Target, Mediator of RNA polymerase II transcription subunit 11: MTSPTENRLKQLESIENDIANVVLNAGRAVSELSEEKPNEHLTEHYTRQFLKTLEKVEKSLTEQINYLSQVATGQPHEGSSYSAQKDAQMAIHRQDHIKSELNELKTICES

Starting minibinder: SELLRNAVREIRAAARRVKSPRTKRAIEIIADILQYLKDLVDSVVRAARGDPEAKREFEESKSKAEEAVEELREVMAQ

All structures and binding effects described here were predicted by computation, and none was measured.

## Mutant 1: V18Q/A54V

In the starting design, which served as the first baseline, binder Val18 lay in a loop against target Ser34, and Ala54 in helix 3 grazed target Ile65. The mutant was predicted to bind worse and was set aside. It could not be placed reliably on the target, so there were no new contacts to explain the loss or to separate the two changes.

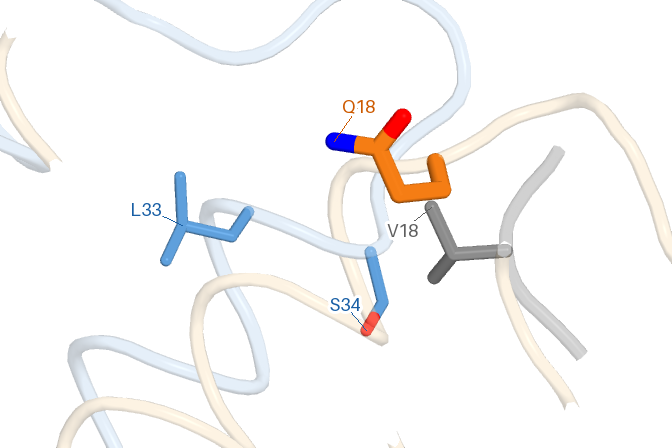
V18Q overlaid on the baseline pose near target Leu33 and Ser34, with the old side chain gray, the new one orange and target residues blue. These views use one predicted model apiece and draw its polar contacts as dashes; only those that persist from model to model count as bonds in the text.

## Mutant 2: L34E/A54I

Binder Leu34, in helix 2, rested against target Phe50. It became glutamate, while Ala54, at the edge of target Ile65, became isoleucine. The pair was predicted to be severely damaging and was dropped. No dependable pose emerged, although a carboxylate would probably be costly to bury beside a phenyl ring, which cannot replace the water it gives up.

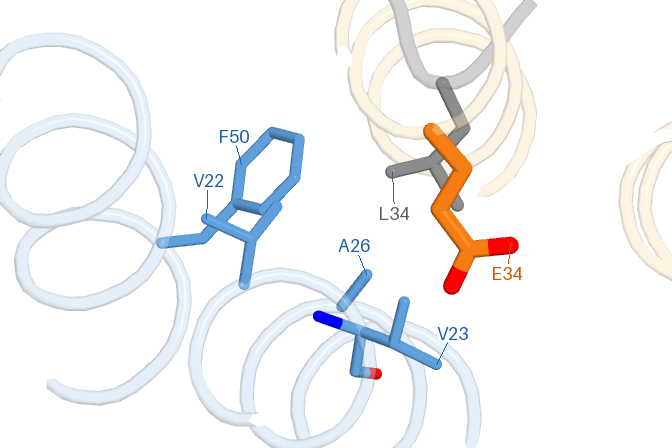
L34E overlaid on the baseline pose, with target Val22, Val23, Ala26 and Phe50.

## Mutant 3: V18S/L34Y

Serine replaced binder Val18, the neighbour of target Ser34, and tyrosine replaced Leu34 next to target Phe50. This was a far poorer predicted binder, and the starting design remained the baseline. Its placement was again uncertain. Tyrosine may have been too bulky or polar for the leucine site, but the smaller loop residue could also have contributed.

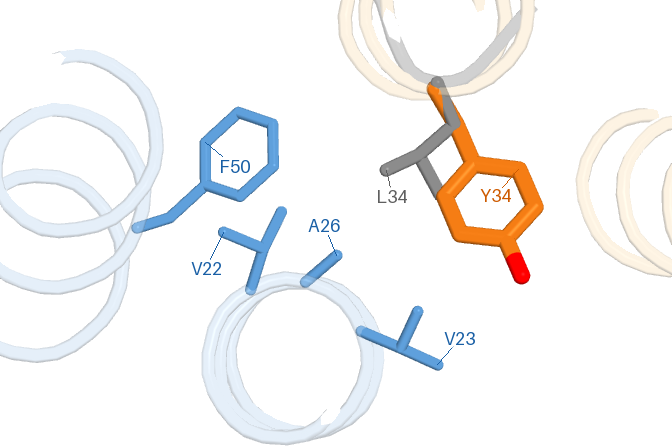
L34Y overlaid on the baseline pose, with target Val22, Val23, Ala26 and Phe50.

## Mutant 4: V45G/E66R

Binder Val45 in helix 2 had no consistent contact with the target. Glu66 in helix 3 sat close to target Glu58, putting like charges together. The modelled interface improved greatly, and both changes entered the baseline.

Arg66 formed a salt bridge with target Glu58, whereas Gly45 still had no regular partner. Turning repulsion into attraction was the likeliest reason for the gain, though the charge reversal was never tested alone.

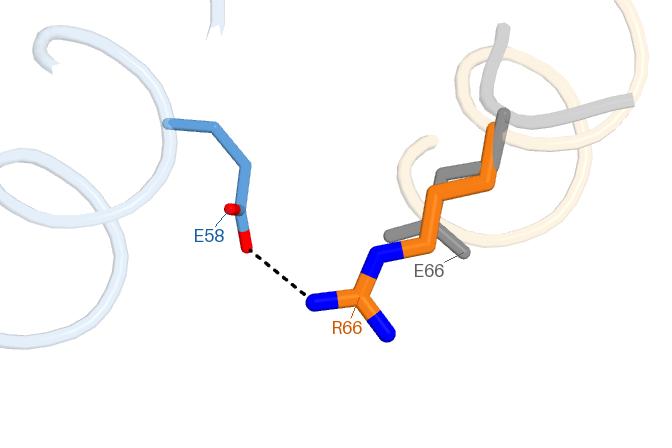
E66R beside target Glu58.

## Mutant 5: A14T/K62R

Binder Ala14 in helix 1 only brushed target Val30 and Ser34, while Lys62 in helix 3 lay along target Glu58 and formed a salt bridge with it. The mutant was predicted to bind better and became the baseline.

Thr14 settled against target Val30. Arg62 kept the lysine's contacts and added a hydrogen bond to target Thr62, in keeping with a guanidinium group's ability to serve several acceptors. Elsewhere, binder Leu3 met target Val23, and binder Leu72 left target Leu51. Both the fuller packing at position 14 and the added bond may have helped.

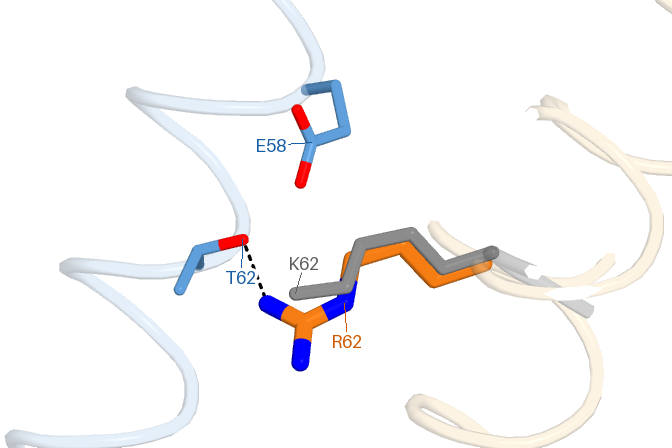
K62R with target Glu58 and Thr62.

## Mutant 6: L3A/T14A

Two residues of binder helix 1 were cut back to alanine: Leu3, which touched target Val23, Ile98 and Leu102, and Thr14, which touched target Val30. The modelled interface deteriorated sharply, so neither change was kept.

Ala3 contacted target Lys99 and Leu102, and Ala14 scarcely reached target Val30. Binder Leu34 and Ala48 also parted from target Phe50 and Leu68, respectively. Shortening both side chains probably removed packing that steadied the binder well beyond helix 1.

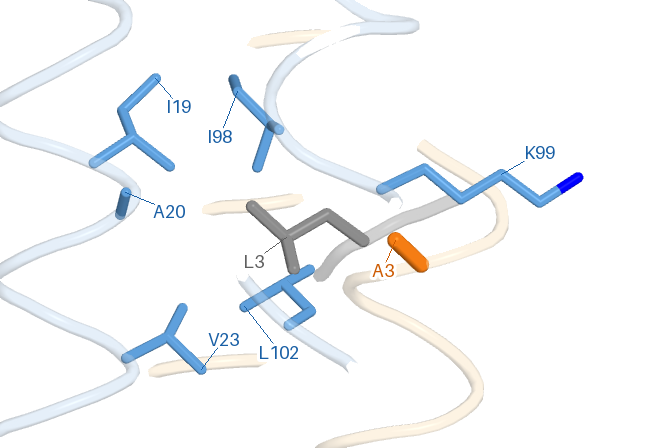
L3A among target Ile19, Ala20, Val23, Ile98, Lys99 and Leu102.

## Mutant 7: E2N/T23N

Binder Glu2 in helix 1 made glancing contact with target Lys99, and Thr23 in helix 2 leaned on target Leu33. The changes were predicted to be advantageous, and both were carried forward.

Asn23 stayed against target Leu33 and hydrogen-bonded to its backbone, while Asn2 remained peripheral. Binder Ala26, Ile27 and Leu72 gained contact with target Leu33, Ser34 and Leu51, respectively, although binder Leu37 lost target Leu54. The amide of Asn23 plausibly anchored this end of helix 2, but its effect was not separated from that of Asn2.

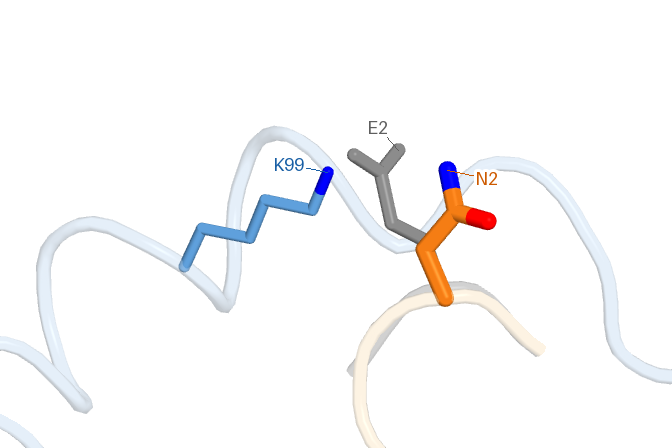
E2N near target Lys99.

## Mutant 8: L34V/L72F

Binder Leu34 touched target Phe50, and Leu72 in helix 3 lay across target Thr47, Phe50 and Leu51. The pair was predicted to be tolerated, with no clear gain, and the baseline stood.

Val34 still reached target Phe50. Phe72 held target Thr47 and Leu51 but not Phe50, and binder Ala26 slipped off target Leu33. Both replacements remained hydrophobic, which apparently preserved enough of the packing.

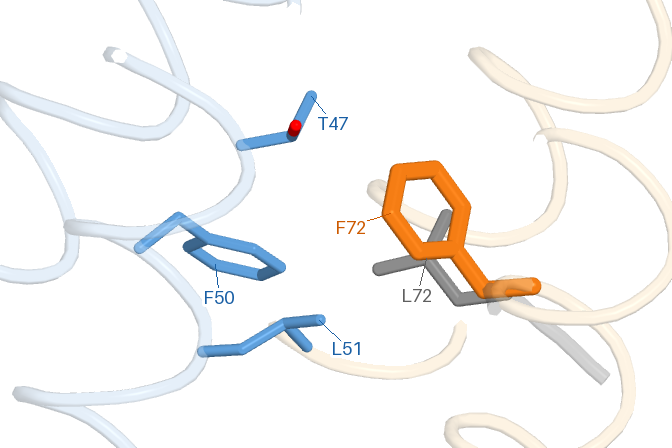
L72F with target Thr47, Phe50 and Leu51.

## Mutant 9: I27Y/R62N

Binder Ile27 in helix 2 nestled against target Val30, Leu33 and Ser34, while Arg62 linked target Glu58 and Thr62. The mutant was far inferior by the score and was discarded.

Tyr27 hydrogen-bonded to the backbone of target Val30 but lost target Ser34, as did binder Val18. Asn62 hydrogen-bonded to target Glu58, giving up the salt bridge and the bond to target Thr62. The new hydrogen bonds seemingly could not offset the missing charge, the intrusion of a ring, or both.

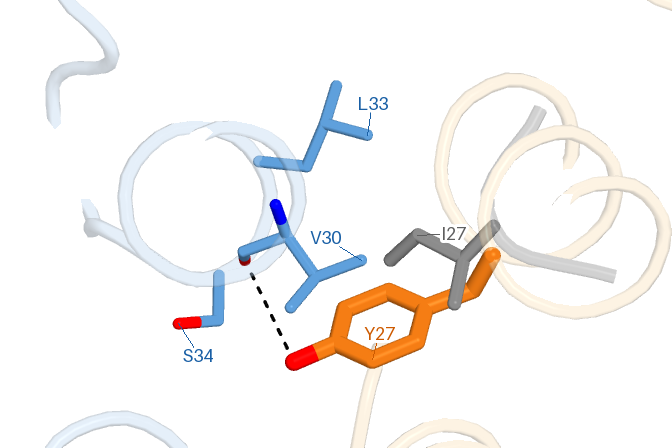
I27Y with target Val30, Leu33 and Ser34.

## Mutant 10: I27L/V41E

Leucine took the place of binder Ile27 against target Val30, Leu33 and Ser34. Farther along helix 2, glutamate replaced Val41, which had skimmed target Ile19 and Leu61. Predicted binding was essentially unchanged, and the baseline was retained.

Leu27 kept target Val30 and Leu33, and Glu41 formed a salt bridge with target Arg94. However, binder Ile30 withdrew from target Ala26 and Val30, so the new charge pair and the lost packing may have cancelled out.

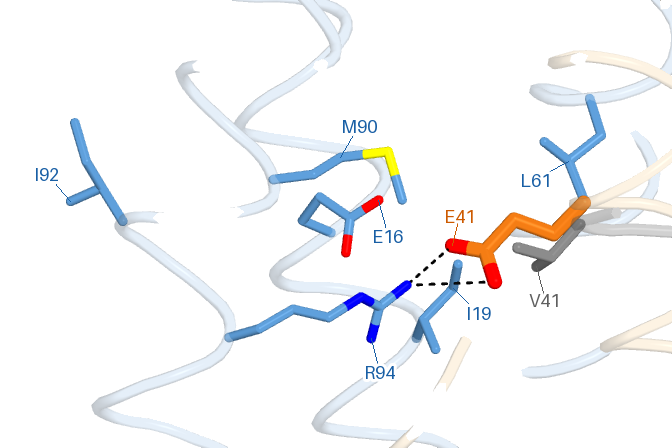
V41E among target Glu16, Ile19, Leu61, Met90, Ile92 and Arg94.

## Mutant 11: I11L/L34H

Binder Ile11 in helix 1 pressed on target Val30, and Leu34 on target Phe50. The result was a poorer predicted binder, which was not adopted.

Both new residues kept those partners, but binder Ala26, Ile27 and Ile30 lost target Leu33, Ser34 and Ala26, respectively. A polar imidazole in nonpolar surroundings may have unsettled helix 2, although altered branching at position 11 could have played a part.

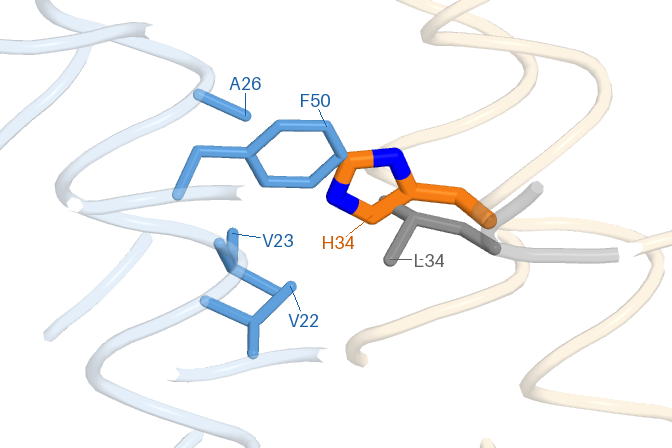
L34H with target Val22, Val23, Ala26 and Phe50.

## Mutant 12: A48F/V69T

Binder Ala48, late in helix 2, contacted target Ala88, and Val69 in helix 3 contacted target Leu51. By the score the mutant was about level with the baseline, which stayed in place.

Phe48 reached target Leu12 and Leu68 instead, Thr69 held target Leu51, and binder Leu37 regained target Leu54. There appeared to be room for a ring at position 48, and threonine probably served at 69 because it resembles valine in shape.

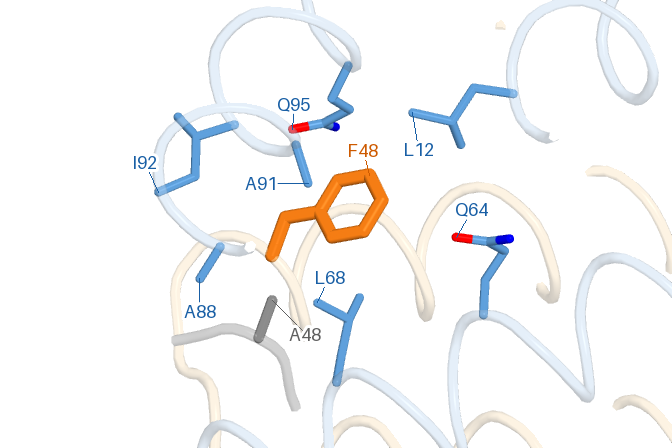
A48F among target Leu12, Gln64, Leu68, Ala88, Ala91, Ile92 and Gln95.

## Mutant 13: I33F/A48I

In binder helix 2, Ile33 sat against target Phe50 and Leu54, and Ala48 against target Ala88. The mutant was predicted to bind much worse and was rejected.

Phe33 added target Leu51, and Ile48 met target Leu68. Meanwhile, binder Val69, Leu72 and Leu4 lost target Leu51, Phe50 and Ile19, respectively. The ring at 33 may have crowded helix 3 away from its partners. Position 48 had already accepted a larger residue, though a cost from isoleucine's branched shape could not be excluded.

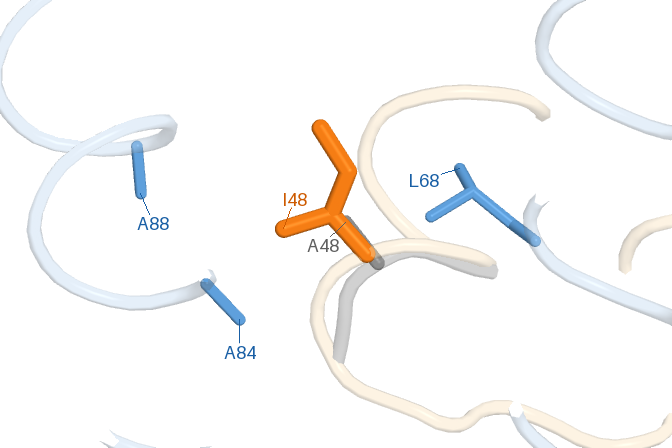
A48I with target Leu68, Ala84 and Ala88.

## Mutant 14: R17Q/I27F

Binder Arg17 in helix 1 had no lasting target partner, whereas Ile27 engaged target Val30, Leu33 and Ser34. Together the changes were predicted to be highly damaging, and the baseline held.

Phe27 touched the same residues, and Gln17 remained unengaged. In helix 1, however, binder Leu3, Leu4 and Thr14 came away from target Val23, Ile19 and Val30, respectively. The ring may have acted as a wedge, keeping its own contacts at the expense of the neighbouring helix.

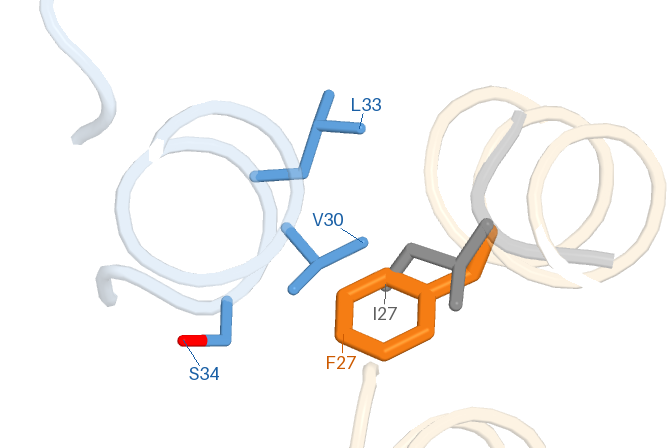
I27F with target Val30, Leu33 and Ser34.

## Mutant 15: L3T/I27W

Binder Leu3, lying on target Val23 and Leu102, became threonine, and Ile27, on target Val30, Leu33 and Ser34, became tryptophan. The modelled interface deteriorated greatly, and both changes were left behind.

Trp27 retained its partners, while Thr3 exchanged target Val23 for Lys99. Binder Asn23 lost its hydrogen bond to the backbone of target Leu33, and binder Leu4 and Leu34 lost target Ile19 and Phe50, respectively. Excess bulk at 27 would fit all three aromatic mutants and the tolerated leucine, although each carried a second change.

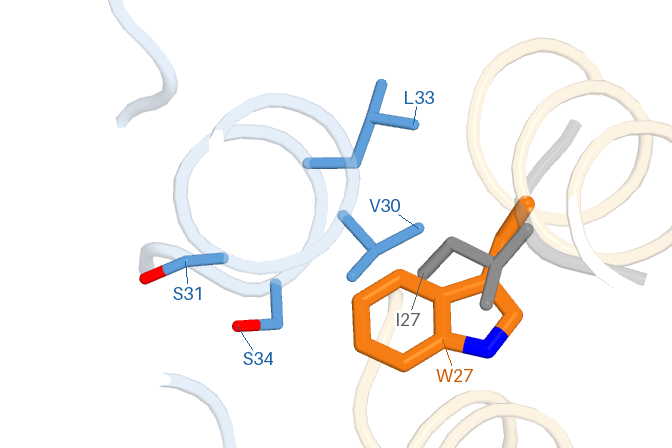
I27W with target Val30, Ser31, Leu33 and Ser34.

## Mutant 16: N2I/L34F

Binder Asn2 lightly touched target Lys99, and Leu34 adjoined target Phe50. The mutant was inferior by the score and was not retained.

Ile2 had no stable contact. Phe34 spread across target Val22, Val23, Ala26, Phe50, Leu102 and Leu105. Binder Leu3, Leu4 and Ile11 lost target Val23, Ile19 and Val30, respectively, with the latter two engaging target Asn103 and Leu105 instead. The ring's broad contacts apparently did not repay this rearrangement around helix 1.

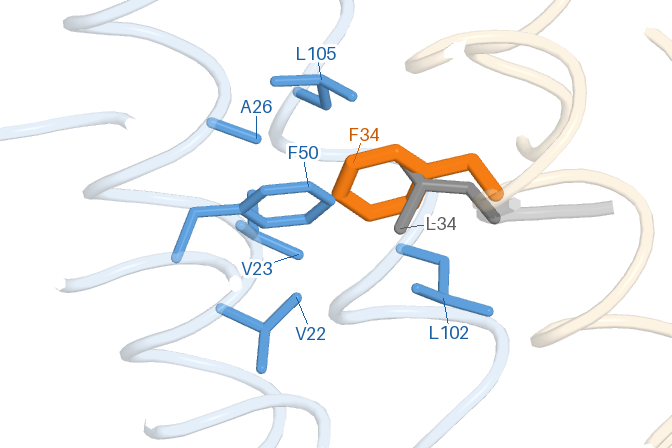
L34F among target Val22, Val23, Ala26, Phe50, Leu102 and Leu105.

## Final design and target preferences

The best design was mutant 7, a far better predicted binder than the start, with a confidently modelled interface. It carried E2N/A14T/T23N/V45G/K62R/E66R.

Final sequence: SNLLRNAVREIRATARRVKSPRNKRAIEIIADILQYLKDLVDSVGRAARGDPEAKREFEESRSKAREAVEELREVMAQ

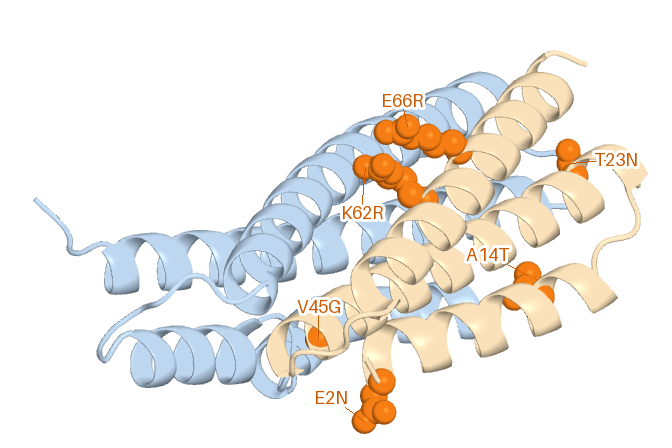
The whole final complex, with the target pale blue, the binder pale orange and side chains that differ from the start as orange spheres.

The predictions favored a long, mostly aliphatic binding face. Binder Leu3, Leu4, Ile11 and Thr14 covered target Ile19, Val23 and Val30. Binder Ile27, Ile30, Ile33 and Leu34 spanned the surface from target Leu33 to Phe50 and Leu54, with binder Val69 and Leu72 on target Leu51. Binder Val44 and Phe58 covered target Leu61 and Ile65. Among polar residues, the favored choices were arginines at binder positions 62 and 66, facing target Glu58, and asparagine at 23, bonded to the backbone of target Leu33.

Because changes came in pairs, preferences at single positions remained inferences. On the binder, the predictions favored leucine at 3, valine at 18, isoleucine or leucine at 27, and leucine or valine at 34. They argued against a negative charge facing target Glu58, shorter side chains at 3 or 62, aromatic rings at 27, 33 or 34, and polar or charged groups at 34. Added bulk was best avoided wherever it displaced the packing of a neighbouring helix.